Tuning a nanobody against a small ubiquitin-related modifier

The target was a small ubiquitin-related modifier (SUMO), a compact protein that cells attach to other proteins to regulate them. The site lay where an exposed strand runs beside a helix, a surface rich in basic side chains.

Target sequence: MSNVYILHSLISPFFTLLLLFQEGVKTENDHINLKVAGQDGSVVQFKIKRHTPLSKLMKAYCERQGLSIRQIRFRFDGQPINETDTPAQLEMEDEDTIDVFQQQTGGFC

Starting nanobody: QVQLVESGGGLVQAGGSLRLSCAASGITISDAEIGWYRQAPGKERELVAGIYYADDIEYYADSVKGRFTISRDNAKNTVYLQMNSLKPEDTAVYYCAADEEHYSKYKYWGQGTQVTVSS

In silico complex, binder last:
């Protein structure tokens, strides 16, 4: 058997499919890109692991923008984002957008 | 005593690659916020890439997105910036910055390493 035949004969479709899965799994499945859009039209993009609480992204956004997290709110698909929500739990996809809104301050609870 | 020492800079042709290293001592980088800044002559320092909450969240400036990758090796207490597809406009002094807490300003800074990209 030539080396060409040995290579084709020894590499089954199952092994080839398995090797392709190994090549793509480790890095691309850990992070997605999310856009954080302000009401002024600004957009800041982050990469976040799909199982990371979005509260961490909101804090990173506030640090980057010099904002107080107590003065703004975050929404996805029009719904408030809870402290423990993750991109996976909210079924976010790559390039999805989180909207930022100013918190109305009244001075009373 | 905290020290950050950058290395890996140099002269490279456009389209080339470099990997910058930032060796840290006196601070544990697995617990820290880490950023890479750059400053071209006559310009303000700009944040190029950052890691937040270990590697859970990464930031990249629009000008380097898709070309640069920040990473860390906690066993070596070292942070890396992999720079691919380099352009002449990437020419700058590159600085590693770190902080033990989540602030808008980094407390510790390296001395910088020069990257020069020729056409």
């Amino acid at each position: 058997m030539s080396n060409v035949y040995i290579l084709h004969s020894l590499i089954s479709p199952f092994f080839t499919l398995l090797l392709l899965f190994q090549e793509g799994v480790k890095t691309e499945n850990d992070h997605i890109n999310l856009k954080v859009a302000g009401q002024d039209g600004s957009v800041v993009q982050f990469k976040i692991k799909r199982h990371t609480p979005l509260s961490k992204l909101m804090k990173a956004y506030c640090e980057r923008q010099g904002l107080s997290i107590r003065q703004i709110r975050f929404r996805f698909d029009g719904q408030p984002i809870n402290e423990t929500d993750t991109p996976a739990q909210l079924e976010m996809e790559d390039e999805d957008t989180i909207d930022v809104f100013q918190q109305q301050t009244g001075g009373f609870c | 005593q905290v020290q950050l020492v950058e290395s890996g800079g140099g002269l490279v042709q456009a389209g080339g690659s470099l990997r910058l290293s930032c060796a840290a001592s006196g601070i544990t980088i697995s617990d820290a916020e880490i950023g890479w800044y750059r400053q071209a002559p006559g310009k303000e320092r700009e944040l190029v890439a950052g890691i937040y909450y270990a590697d859970d969240i990464e930031y990249y400036a629009d000008s380097v997105k898709g070309r640069f990758t920040i990473s860390r090796d906690n066993a070596k207490n070292t942070v890396y910036l992999q720079m691919n597809s380099l352009k002449p406009e990437d020419t700058a002094v590159y600085y590693c910055a770190a902080d033990e807490e989540h602030y808008s300003k980094y407390k510790y800074w390296g001395q910088g390493t020069q990257v020069t990209v020729s056409s």

Residues are numbered sequentially along each chain, not by an antibody scheme. All structures were modelled, and every statement about binding came from a prediction, not a measurement.

At the start, the binder's CDR2 did most of the work. Its D56 and E58 paired backbone to backbone with target K49 and K47, and D55 and D56 formed salt bridges to target lysines. Binder I57 lay against target F46, I48 and the helix, while binder Y59 reached target V44, F46 and R64. Each mutant was compared with the baseline, the best design up to that point.

The first mutant was S104G, in the binder's CDR3, where the serine only grazed target E63. Predicted binding was about the same. Glycine kept that glancing contact, so the hydroxyl probably contributed little, and the baseline stood.

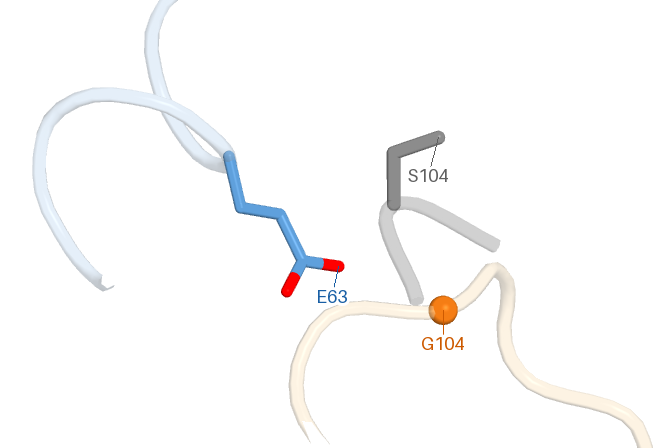
S104G near target E63, with the old side chain in gray, the new one in orange and the target in blue. Dashes in these pictures mark polar contacts in a single prediction; the discussion ignores those that don't recur across predictions.

Y103W enlarged the neighboring CDR3 ring, which also just brushed target E63. The change was computed to be neutral and was not kept. Tryptophan packed against target A60 and E63, but binder Y52 lost its contact with A60, so one contact may simply have replaced another.

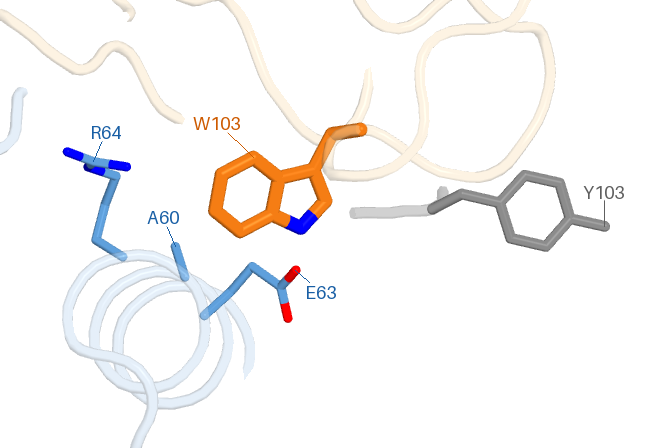
Y103W with target A60, E63 and R64.

Y53D put an acid in place of a CDR2 tyrosine that rested on target K56. This mutant was predicted to bind worse. The aspartate did form a salt bridge with K56, but hydrogen bonds from binder D55 to target H31 and from binder Y59 to target R64 disappeared. Another acid so near D55 and D56 may have unsettled the loop.

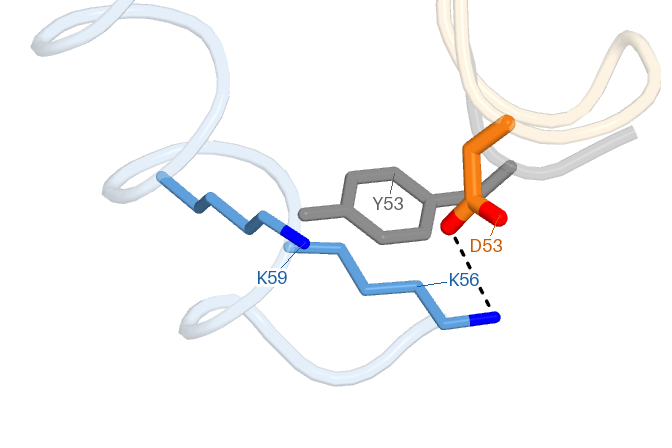
Y53D with target K56 and K59.

Y106F removed the hydroxyl from a CDR3 tyrosine that had no stable contact with the target. The change was computed to be favorable and entered the baseline. Phenylalanine packed on target R64, binder E33 gained a salt bridge to the same arginine, and binder Y60 paired with the backbone of target Q45, although some CDR2 contacts were lost. An arginine's flat end stacks well on aromatic rings, and the less polar ring probably settled there more easily.

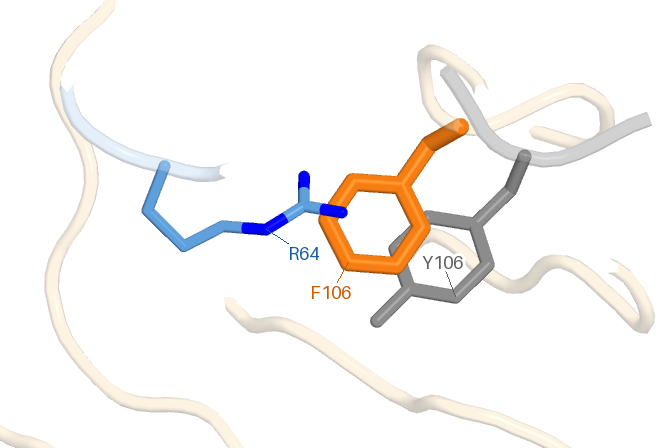
Y106F with target R64.

E33N took the charge from the CDR1 glutamate, which bridged to target R64 while lying close to the like charge of target E63. The mutant was predicted to bind worse. Asparagine only skimmed E63, and both the salt bridge and the packing of binder F106 on R64 were gone. The attraction to the arginine had apparently outweighed any repulsion.

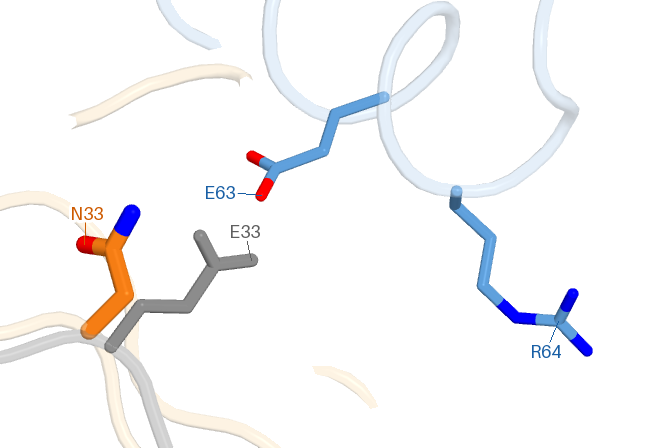
E33N with target E63 and R64.

F106Q exchanged the binder's ring on target R64 for a polar amide. This was computed to be strongly unfavorable. Glutamine found no lasting partner, and binder E33 lost its bridge to R64, suggesting that the ring and the acid held the arginine together.

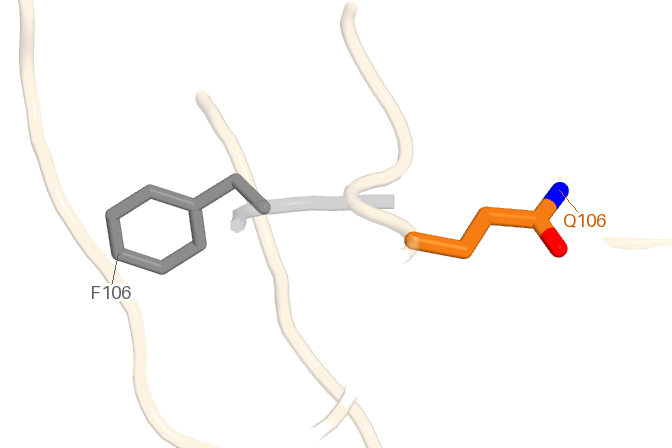
F106Q, with no target residue close enough to draw.

E100D shortened a CDR3 acid that made no steady contact with the target. The mutant was predicted to bind much worse. Aspartate made none either, and the contacts did not explain the drop; an effect on the loop's shape was one possibility.

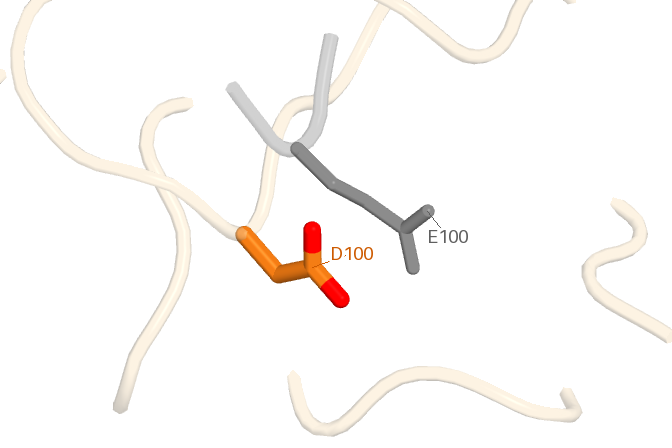
E100D, with no target residue within drawing range.

H102R replaced a CDR3 histidine at the very edge of target E63. Predicted binding hardly moved, and the histidine stayed. The arginine did not engage the target, despite the acid nearby. Binder S104 and K105 gained backbone hydrogen bonds to target R64 and E63, with no net benefit.

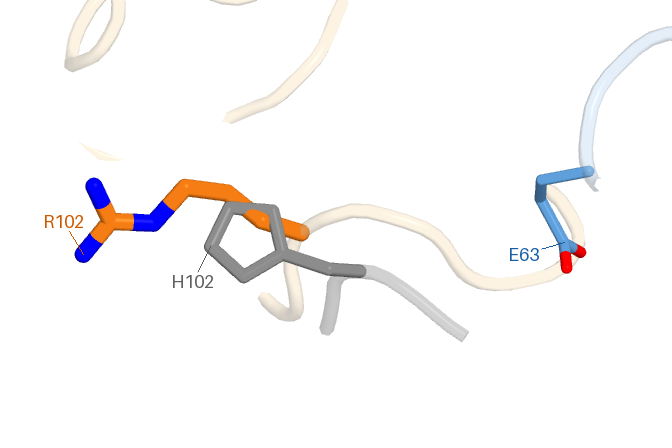
H102R with target E63.

Y103M put a flexible chain in place of the binder tyrosine, which in this baseline lightly touched target K59 and E63. The change was computed to be very unfavorable. Methionine had no settled contact with the target. Since tryptophan had been tolerated earlier, the position seemed to need an aromatic ring, perhaps to cover the helix or to brace CDR3.

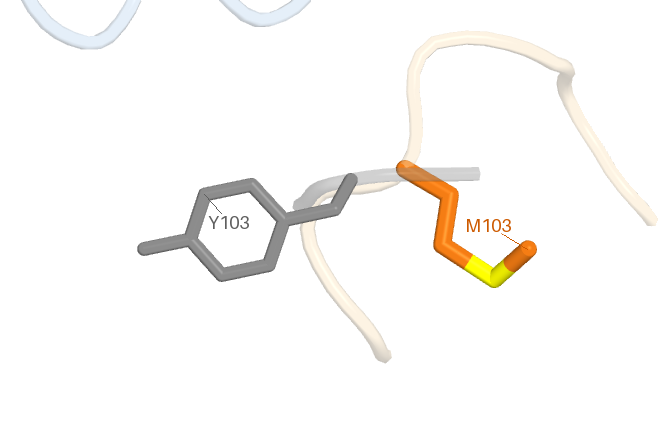
Y103M, with no target residue near enough to show.

I57V trimmed one methyl group from the CDR2 residue lying against target F46, I48 and K56. This mutant was predicted to bind far worse. Valine touched the same residues, but binder Y59 no longer packed on target R64. The smaller side chain probably filled the hydrophobic groove between strand and helix less snugly.

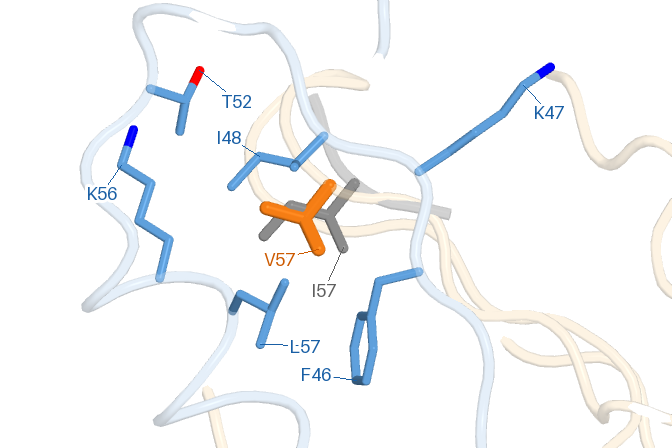
I57V with target F46, K47, I48, T52, K56 and L57.

F106K placed a positive charge where the binder's phenylalanine lay on target R64. The change was computed to be strongly unfavorable. Lysine made no stable contact, and the binder lost both the E33 salt bridge and the Y60 backbone bond to target Q45. Loss of the ring could have been enough, as with glutamine, though repulsion from the arginine may have added to it.

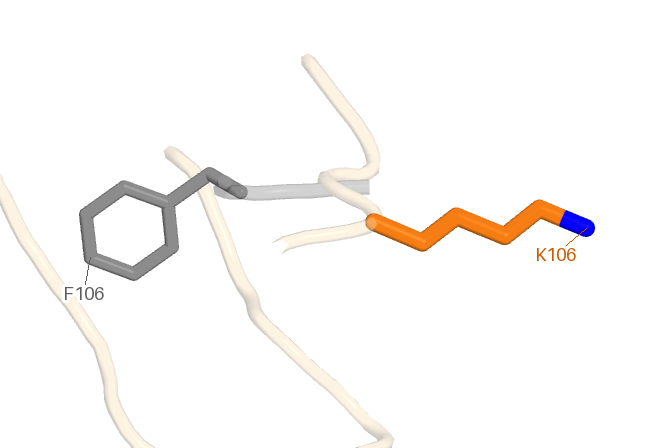
F106K, with no target residue close enough to draw.

H102G removed the side chain of the CDR3 histidine that grazed target E63. The mutant was predicted to bind better and became the baseline. Glycine itself had no steady contact, but binder S104 and K105 made backbone hydrogen bonds to target R64 and E63, and framework D62 paired with the backbone of target V43. The arginine mutant had gained the same CDR3 bonds without improving, so those alone were not the explanation. Glycine may have let the loop adopt that shape with less strain.

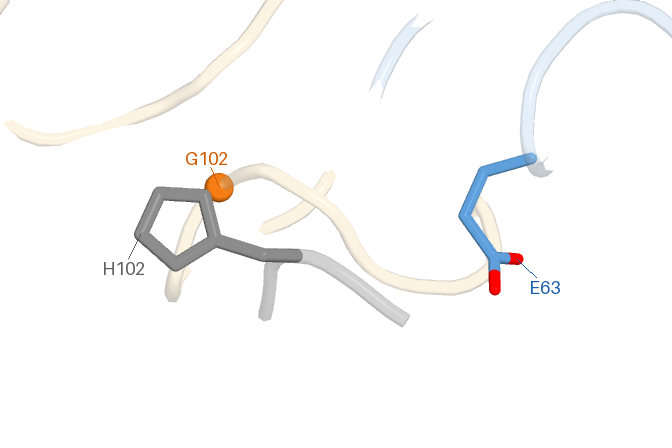
H102G with target E63.

The next mutant combined Y52I in CDR2 with K105E in CDR3. The tyrosine by then had no steady target contact, and the lysine had a backbone hydrogen bond to target E63. Together the changes were computed to be favorable, and both were carried forward. Binder I52 lightly touched target A60 and E63, and E105 just reached target R64, while binder D55 lost its bridge to target K56 and regained a bond to target H31. Removing a positive charge near a basic surface could have helped, as could the smaller residue at 52, but neither change was tested alone.

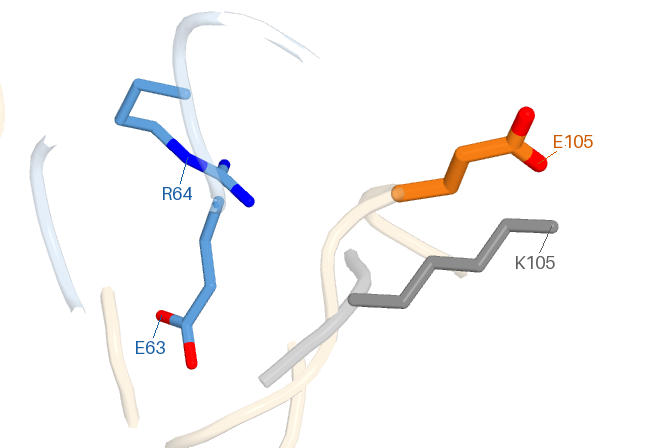
K105E with target E63 and R64.

E101Y swapped a CDR3 acid with no stable target contact for an aromatic ring. The mutant was predicted to bind much worse. Tyrosine found no partner either, and framework L47 of the binder lost its packing on target R64. That hardly accounted for so large a drop, which may have arisen from loop shape or the lost negative charge.

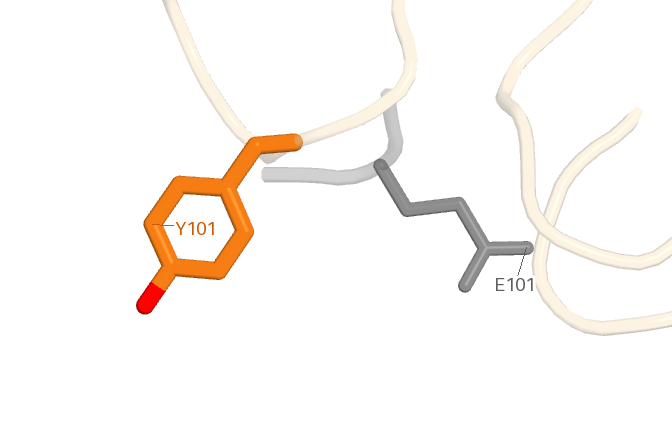
E101Y, with no target residue within drawing range.

F106R substituted arginine for the binder ring packed on target R64. This was computed to be highly unfavorable. The new side chain did not hold on to the target, and the backbone hydrogen bonds from binder Y103 and S104 to R64 were lost, as was the bridge from binder D55 to target K49. A flat but charged group was evidently no substitute for phenylalanine.

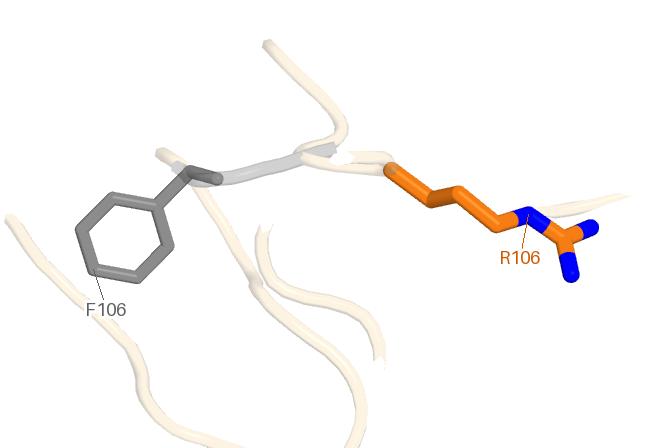
F106R, with no target residue near enough to show.

D55E lengthened a CDR2 acid that had a backbone hydrogen bond to target H31 and a salt bridge to target K49. The change was computed to be about neutral, and aspartate was retained. Glutamate packed on and bridged to target K56 instead. With a lysine available on either side, the acid seemed able to switch partners at little cost.

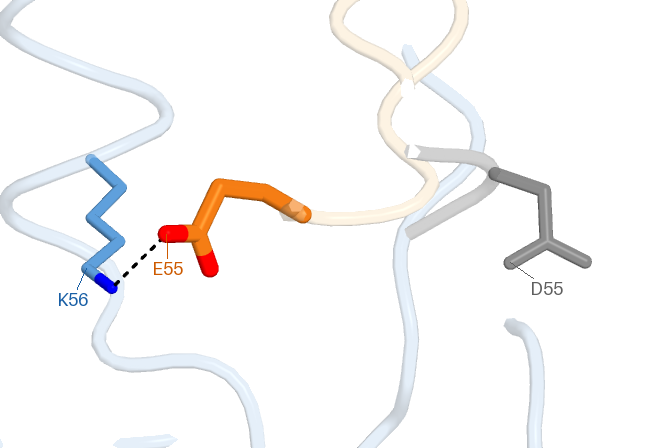
D55E with target K56.

D56K and F106A were then made together in the binder. The aspartate had paired with the backbone of target K49 and bridged to target K49 and K56, while the phenylalanine lay on target R64. The double mutant was predicted to bind far worse. No reliable pose emerged, so new contacts could not be assigned. Placing a lysine among lysines and removing the ring were both plausible causes, and their effects could not be separated.

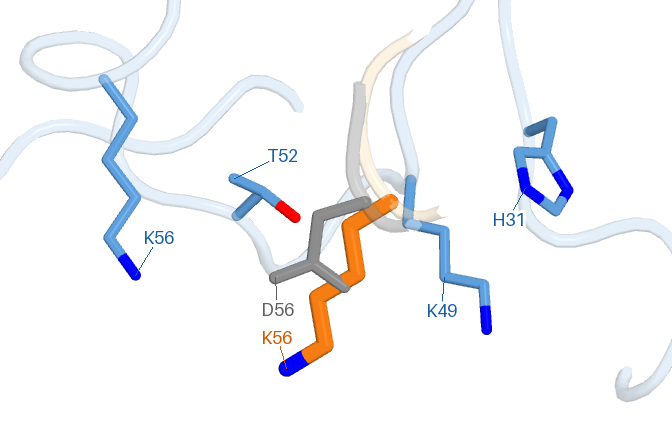
D56K with target H31, K49, T52 and K56.

E105Q neutralized the CDR3 glutamate that just reached target R64. Predicted binding was essentially unchanged, and the baseline kept glutamate. Glutamine had no steady contact, which suggested that a negative charge here was not essential to the earlier gain from Y52I and K105E.

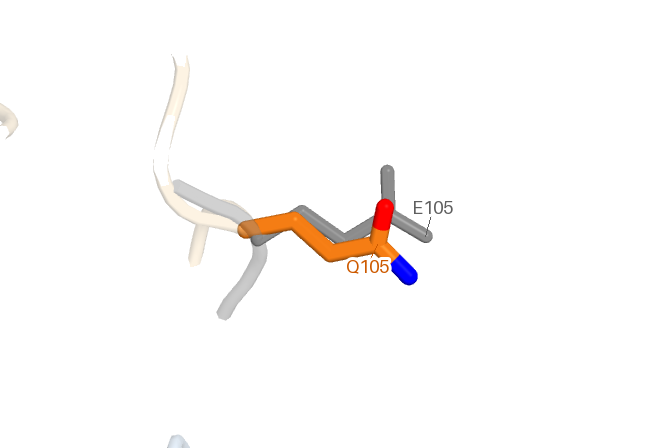
E105Q, with no target residue close enough to draw.

Y53S put a small, neutral side chain in place of the CDR2 tyrosine resting on target K56. The mutant was predicted to bind better and was kept. Serine made no steady contact itself, but binder D55 moved from target K49 to pack on and bridge to K56, and binder D56 hydrogen-bonded to target H31. Removing the ring may have opened K56 to an acid already in the loop, without the extra charge that Y53D had introduced in the starting design.

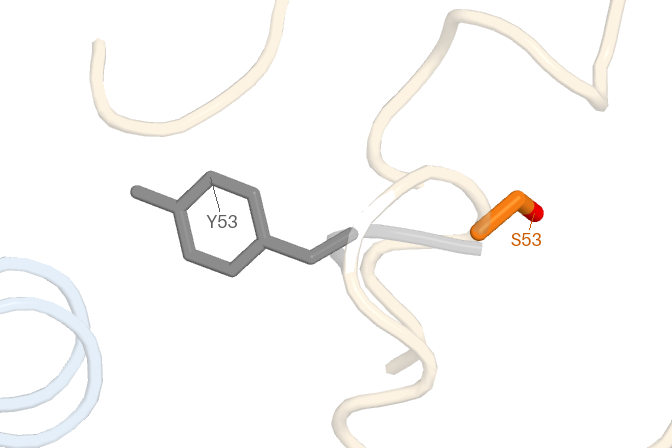
Y53S, with no target residue within drawing range.

That mutant was the best design of the run. It carried Y52I, Y53S, H102G, K105E and Y106F, had a confidently modelled interface, and was predicted to bind far better than the starting nanobody.

Final sequence: QVQLVESGGGLVQAGGSLRLSCAASGITISDAEIGWYRQAPGKERELVAGIISADDIEYYADSVKGRFTISRDNAKNTVYLQMNSLKPEDTAVYYCAADEEGYSEFKYWGQGTQVTVSS

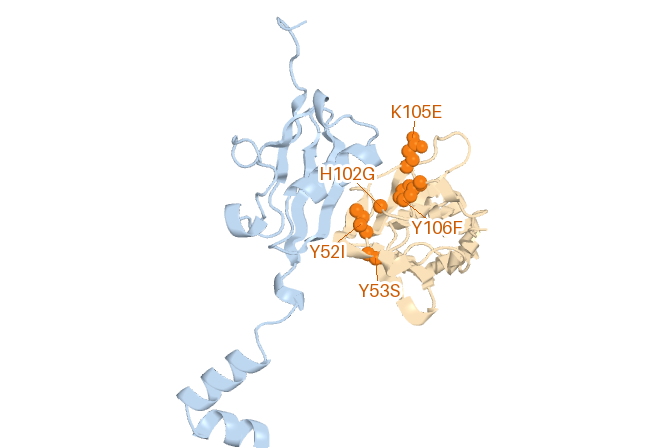
The final complex, with the target in pale blue, the binder in pale orange and the side chains that differ from the start as orange spheres.

Taken together, the predictions favored a binder that paired with the target's exposed strand and enclosed R64 on the helix. Along the strand, binder E58, Y60 and D62 made backbone bonds to target K47, Q45 and V43, and the full bulk of isoleucine at binder position 57 was preferred against target F46 and I48. Around target R64, the models favored phenylalanine at 106 and an acid at 33, with binder L47 and Y59 packing alongside. They also favored an aromatic ring at 103 over the helix, small neutral residues at 53 and 102, and an acid of either length at 55 facing the target's lysines.

The changes to avoid, by the same predictions, were polar or basic side chains at binder position 106, valine at 57, methionine at 103, asparagine at 33 and an extra acid at 53. Reversing the charge at 56 remained suspect, though it was never tested alone. Binder E100 and E101 were also best left in place, since changing either was computed to be very costly even though neither steadily touched the target.